Fitting a minibinder to a charged, helical surface

Charged side chains are comfortable in water, so a binder that covers them has to offer suitable partners in return. That was the problem posed by this site on an SMc04008-like domain-containing protein from Alphaproteobacteria. It combined an acidic stretch, a cluster of basic residues and a patch of nonpolar side chains. All structures and effects on binding described here came from a prediction model, with nothing measured in a laboratory.

The target sequence: MTPEIDDKTAAAAFRRLIKHLQHRTDAQNVDLMGLAGFCRNCLGDWVSEASSGTLDREAARHAVYGMPYAEFKARYQQPATAEQLARMDASVAKNRHREELLDEALDESFPASDPPSMTEPGSKD

The 67-residue starting binder: PPYYRIDPHYYYLRDRLERALERVRENPEKPARRRRLRRLLRKFEEEAKEEGQPDPELVARAKRALQ

A model of the two together, with the target as the first chain:
């Protein structure tokens, strides 16, 4: 059984994570995506979704980056190399396979009606 | 400019949108597939605007599938 992390601990750890990423301006989103299948903008989406939309896309990104996204992009984003893009593409493909397995399960469970709200990413069922 | 700085999140959302479109085409009567396609289309259009990289053919195909 996986140990539980309570909400206060998870929030503190998440705040440390985004501060670390804000400091690591050399870590390109293409490399994060290639390594782990998500980037800072994915974290922004997760923040906005967890807020139930009270933080819109731009506000959520601002919180993750510590500045407006357009500013971070202009200051620190570098052109990607062919190898970085290839690793990113392979990583995205791995996400697609997992998502297809989930979609197949949903189709079998709710063939004719809208399903109950599925848990958000990172939520308990 | 010779090099675009398009964030990888754009490509990730485009891939998810294309896949969601294919799943609707394979079984258009599944409401969950249509809801996912609609949600991803909205996210992709926002990202495409942010990155200055529209894909009007993909968007048109997705909108037709939702009609």
């Amino acid at each position: 059984m996986t140990p539980e992390i309570d909400d206060k601990t998870a929030a503190a750890a998440f705040r440390r994570l985004i501060k670390h990423l804000q400091h690591r301006t050399d870590a390109q989103n293409v490399d994060l995506m290639g390594l782990a299948g998500f980037c800072r903008n994915c974290l922004g989406d997760w923040v906005s979704e967890a807020s139930s939309g009270t933080l819109d896309r731009e506000a959520a990104r601002h919180a993750v980056y510590g500045m407006p996204y357009a500013e971070f992009k202009a200051r620190y984003q570098q052109p990607a190399t062919a190898e970085q893009l290839a690793r990113m593409d392979a990583s995205v493909a791995k996400n697609r396979h997992r998502e297809e397995l989930l979609d197949e399960a949903l189709d079998e469970s709710f063939p004719a009606s809208d399903p109950p709200s599925m848990t958000e990413p990172g939520s308990k069922d | 400019p010779p090099y675009y700085r398009i964030d990888p999140h754009y490509y990730y959302l485009r891939d998810r949108l294309e896949r969601a479109l294919e799943r609707v085409r394979e079984n258009p009567e599944k409401p969950a597939r249509r809801r996912r396609l609609r949600r991803l289309l909205r996210k992709f259009e926002e990202e495409a605007k942010e990155e200055g990289q529209p894909d009007p053919e993909l968007v048109a195909r997705a909108k037709r599938a939702l009609q």

The binder's second helix lay against target V30, M33, M88 and V92. Its arginines met target E99, D103, E104 and D107, while glutamates on its third helix faced target R57, R61 and K73. Each mutant was made from the working design, the best so far, and compared with it.

The first mutant changed R to A at position 35 and E to K at position 46, both in the third helix. R35 had no lasting target contact, and E46 rested against target R57. Predicted binding was about the same, so the starting design stayed. K46 still lay against R57, suggesting that this contact depended little on charge.

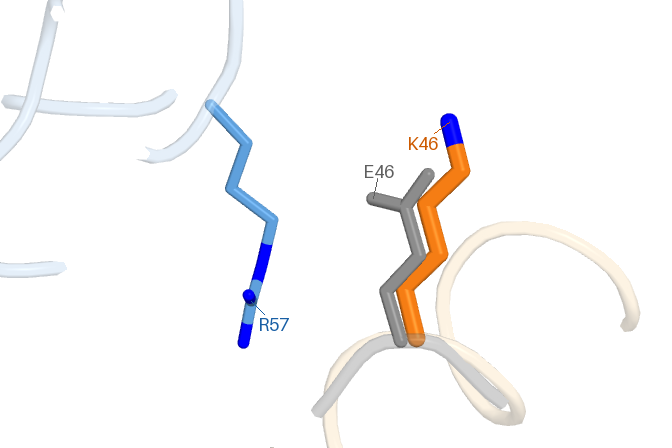
E to K at position 46 beside target R57, with the old side chain in gray, the new one in orange and the target in blue. Here and below, any dashes link polar atoms that lie close in one sampled model; the text follows the consensus of the predictions, so the two can differ.

Next came R to Y at position 5 and P to Y at position 8. R5 had hydrogen-bonded to target K73 and Q77, and P8 sat against target N29, V30, M33 and M88. This mutant was predicted to bind worse, and the model could not place it reliably. A tyrosine may have been too bulky for the proline's place, though either substitution could have been responsible.

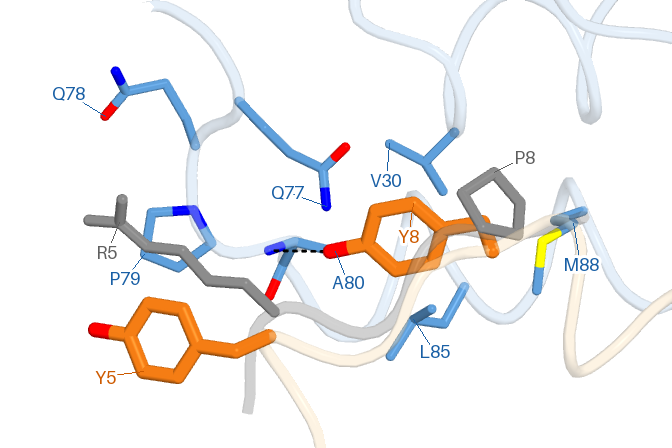
P to Y at position 8 and R to Y at position 5, with target V30, Q77, P79 and M88.

H to Y at position 9 was paired with A to H at position 32. H9 touched target C39, N41 and C42 and hydrogen-bonded to D45, while A32 had no regular partner. The pair was expected to help and entered the working design. Y9 kept the histidine's contacts, and H32 reached target L106, D107 and P115, hydrogen-bonding to the L106 backbone. Extending the interface may have supplied the gain, but neither substitution was tested alone.

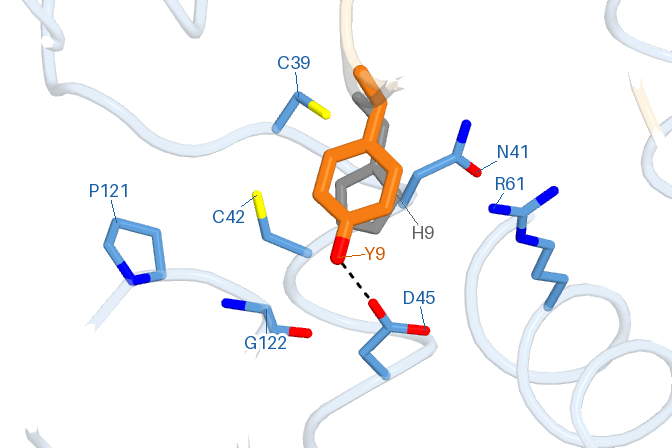
H to Y at position 9, with target C39, N41, C42 and D45.

The following mutant combined Y to R at position 4, D to S at position 7, Y to R at position 9 and R to Y at position 35. Y4 lay on target A80 and L85, D7 hydrogen-bonded to target N29 and Y69, Y9 sat beside target C42 and D45, and R35 grazed target S113 and P115. Predicted binding was far worse, with no dependable placement of the binder. Losing both aromatic rings was a plausible but unproven cause.

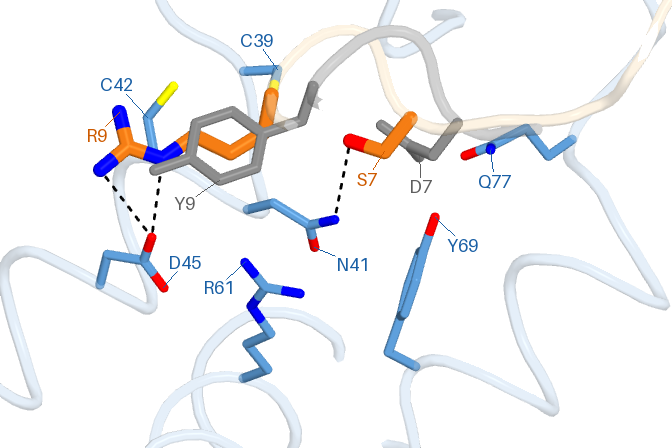
Y to R at position 9 and D to S at position 7, with target N41, C42, D45 and Y69.

R to K at position 23 altered a second-helix residue that leaned on target E100. The model predicted essentially no change, and the arginine stayed. K23 held no persistent contact, so the arginine's packing probably contributed little at this stage.

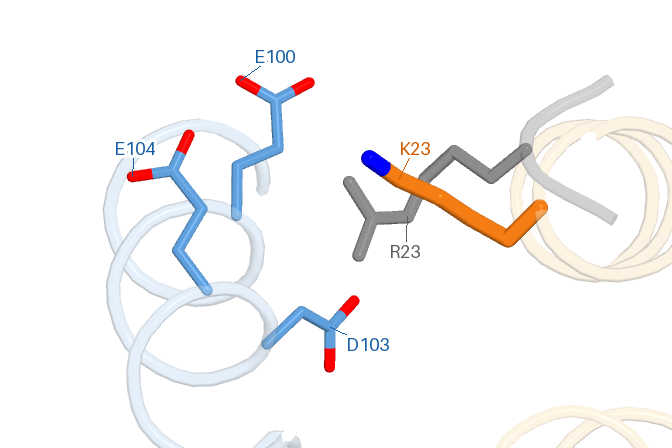
R to K at position 23, with target E100, D103 and E104.

D to N at position 7 removed a charge from the loop before the second helix, where the aspartate hydrogen-bonded to target N29 and Y69. This mutant was predicted to bind better and became the working design. N7 hydrogen-bonded to target N41 instead, and binder I6 gained contacts with target Q77 and L85. An amide can both donate and accept hydrogen bonds and costs less to bury than a carboxylate, which may explain the preference.

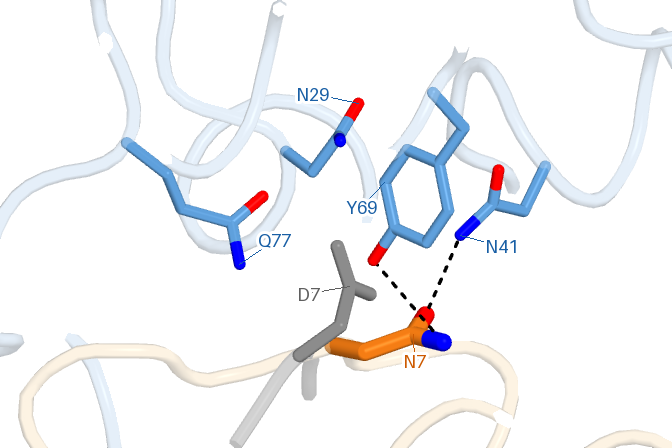
D to N at position 7, with target N29, N41, Y69 and Q77.

Y to E at position 4 arrived with E to H at position 51. Y4 rested on target P79, and E51 formed a salt bridge with target K73. Together they were expected to hurt, and both were dropped. E4 only brushed P79 and H51 found no stable partner, so lost ring packing, the lost charge pair or both could have mattered.

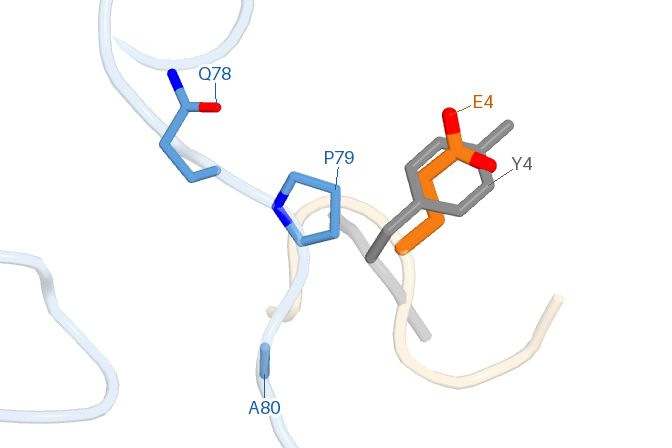
Y to E at position 4, with target Q78, P79 and A80.

Another mutant carried I to D at position 6, R to W at position 19 and Q to L at position 53. I6 touched target A80, L85 and M88, with a backbone hydrogen bond to Q77. R19 paired with target E100, and Q53 had no steady contact. Binding was predicted to be better, and all three were kept. The binder shifted, leaving D6 with only glancing contacts and L53 still unengaged. W19 spread over target R96, E99 and E100 and hydrogen-bonded to E100. Long charged side chains have nonpolar stems that can support an indole ring, a possible source of the shared gain.

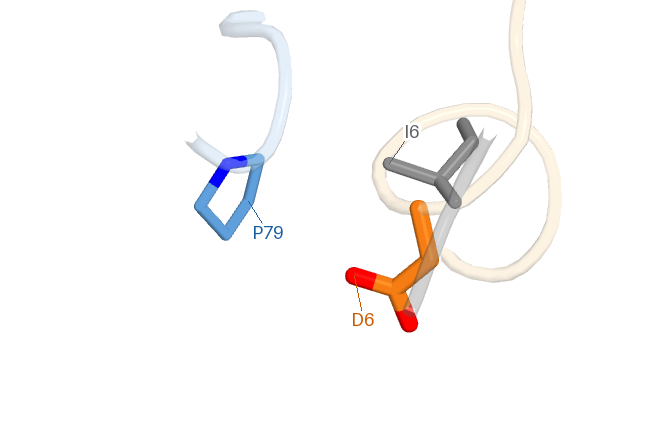
I to D at position 6 near target P79, with the old binder laid onto the new pose.

W to R at position 19 was then combined with R to E at position 25, K to M at position 43 and E to D at position 51. W19 covered the patch just described, R25 had no regular partner, K43 paired with target D45 and E49, and E51 with target K73. The mutant was predicted to bind worse and was set aside. R19 touched only R96 and M43 could form no salt bridges, while D51 kept its partner and E25 made no contact. Positions 19 and 43 were therefore the likelier causes.

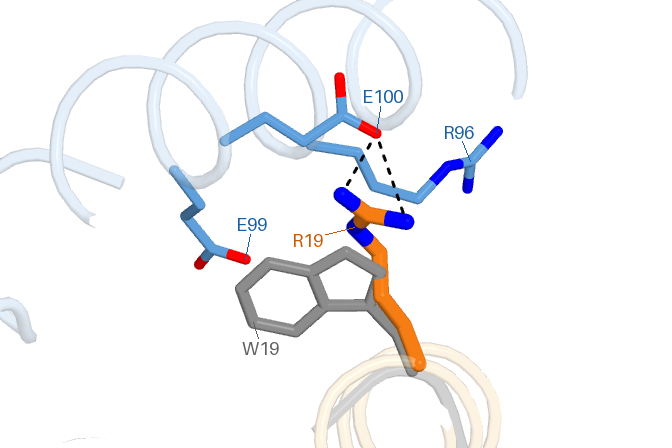
W to R at position 19, with target R96, E99 and E100.

H to A at position 32 came with E to L at position 50. By now H32 only skimmed target D103, while E50 lay on target Y69 and paired with K73. The prediction was for worse binding, so neither was kept. A32 still contacted D103 and D107, but neighboring binder R33 lost its salt bridges to both. L50 retained Y69 without the charge pair. Weaker electrostatic pairing may have been the cost.

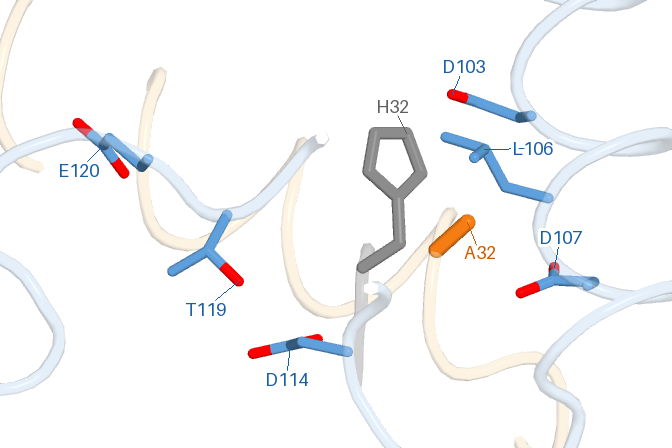
H to A at position 32, with target D103, L106 and D107.

The next substitutions were D to L at position 15, which had no consistent contact, and E to D at position 47, which paired with target R57 and R61. They left predicted binding roughly level and were not adopted. In a shifted pose, L15 grazed target D89 and V92, and D47 held both arginines. Either acid seemed able to serve there.

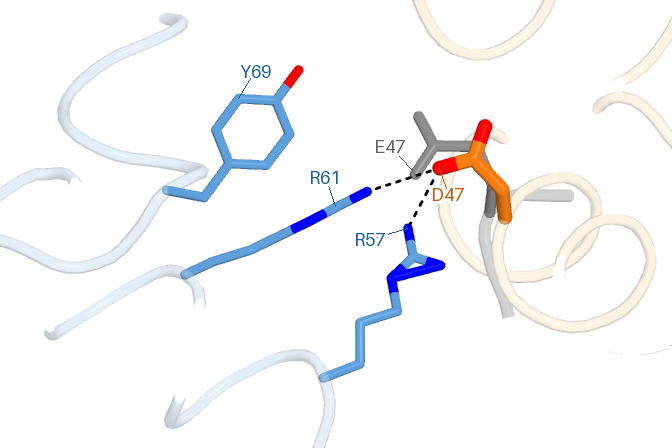
E to D at position 47, with target R57, R61 and Y69.

P to I at position 8 was tried with E to L at position 50. P8 sat on target V30 and M88, and E50 met target Y69 and K73. Little change in binding was predicted, and the working design stood. I8 added contact with target N29, while L50 again kept only Y69.

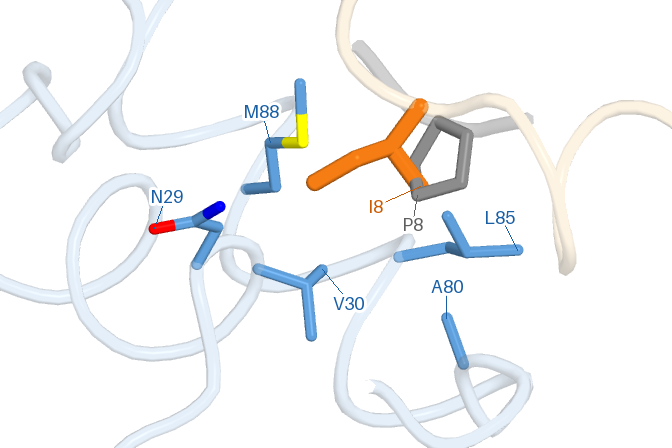
P to I at position 8, with target N29, V30, L85 and M88.

P to I at position 8 was also tested alone, replacing the same proline against target V30 and M88. It was expected neither to help nor to hurt and was not retained. I8 again reached N29. The similar results with and without L50 suggested that position 50 tolerated leucine, and pointed toward A32 as the cause of the earlier predicted loss.

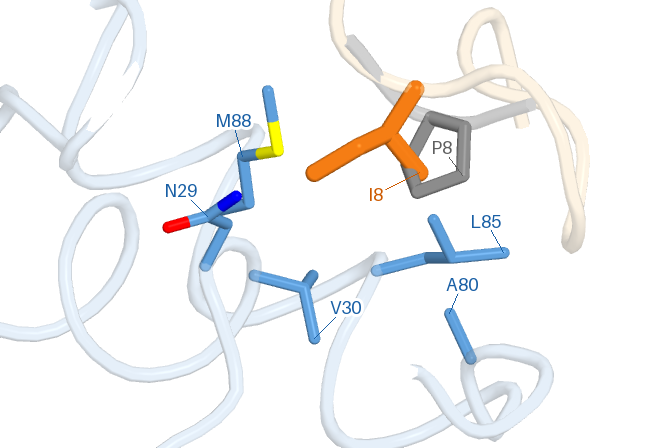
P to I at position 8 on its own, with target N29, V30, L85 and M88.

R to L at position 5 accompanied R to S at position 23. R5 hydrogen-bonded to the backbone of target A80, and R23 touched target E100 and paired with D103. This combination was predicted to bind worse and was discarded. The binder moved, with L5 keeping the backbone-to-backbone bond and touching target A80 and L85, while S23 scarcely reached D103. Removing two positive charges near an acidic target may have outweighed the new packing.

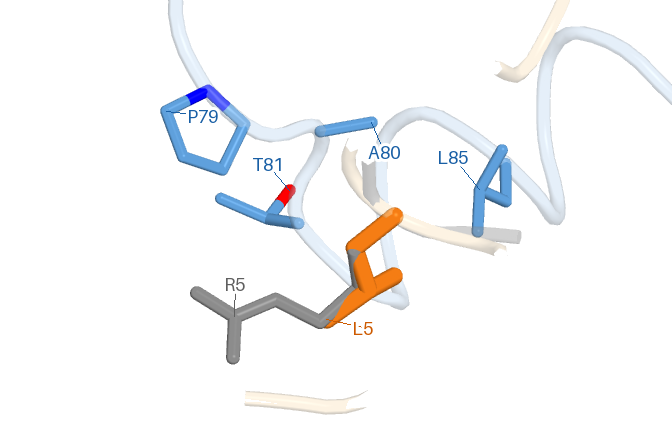
R to L at position 5, with target P79, A80 and L85.

A further mutant joined P to I at position 8, D to L at position 15, E to D at position 47 and P to D at position 56. P8 touched target V30 and M88, E47 paired with target R57 and R61, and D15 and P56 lacked steady partners. The set was expected to help and became the working design. I8, L15 and D47 made the contacts seen before, and D56 made none. As the pose shifted, binder D6 and N7 hydrogen-bonded to target K73, and binder Y11 settled on M88. Only D56 was new, but the contacts could not show whether it or the combination mattered.

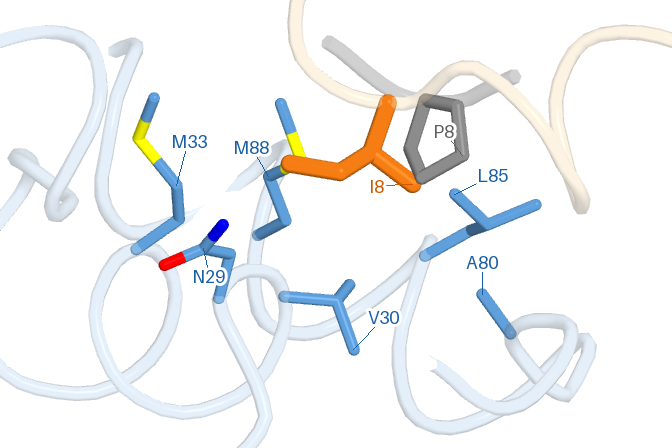
P to I at position 8, with target N29, V30, M33 and M88.

R to L at position 5 returned with R to V at position 39. R5 lay on target P79 and A80, and R39 formed a salt bridge with target E120. Worse binding was predicted, and both arginines stayed. L5 again touched A80 and L85, V39 had no lasting contact, and binder H32 lost its hydrogen bonds to target D103 and D107. Lost positive charge was again a plausible reason.

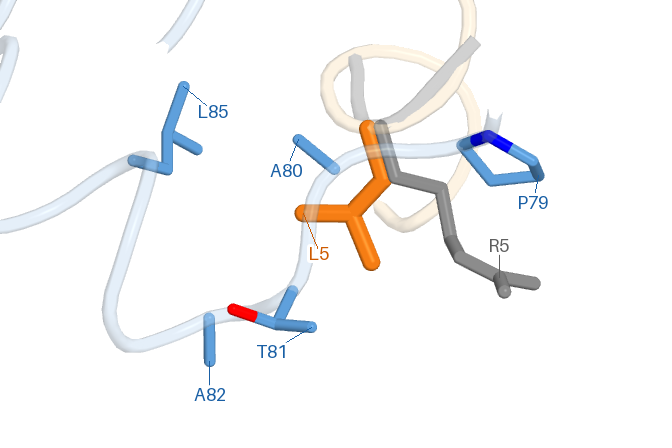
R to L at position 5, with target P79, A80, T81 and L85.

The best design overall carried D6, N7, I8, Y9, L15, W19, H32, D47, L53 and D56. It had a confidently modelled interface and was predicted to bind far better than the start.

Its sequence: PPYYRDNIYYYYLRLRLEWALERVRENPEKPHRRRRLRRLLRKFEEDAKEEGLPDDELVARAKRALQ

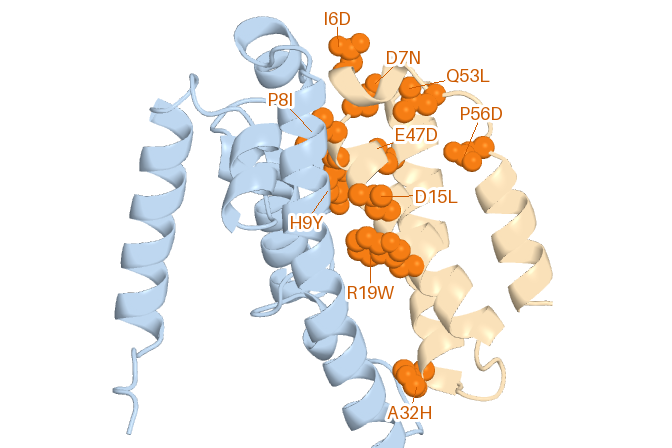
The final complex, with the target in pale blue, the binder in pale orange and side chains that differ from the start as orange spheres.

For this target, the predictions favored a nonpolar and aromatic second helix flanked by complementary charges. Binder position 8 accepted proline or isoleucine against target V30 and M88. Tyrosines at 9, 11 and 12 covered the surface around target N41, M33, M88 and V92, and tryptophan at 19 ended up on target V92, A93 and R96. The clearest single preference was asparagine over aspartate at position 7.

Around that center, the favored design placed basic residues at 23, 30, 33, 36, 39 and 43, and histidine at 32, against the target's acids. Acidic residues at 47, 50 and 51 met target R57, R61 and K73, though 50 appeared dispensable. The predictions argued against replacing R5 or H32, putting a bulky ring at 8, exchanging the aromatics at 4, 9 or 19 for charged residues, and removing the charges at 39, 43 or 51. Each of those cautions came from mutants with several substitutions, so none was established for one position alone.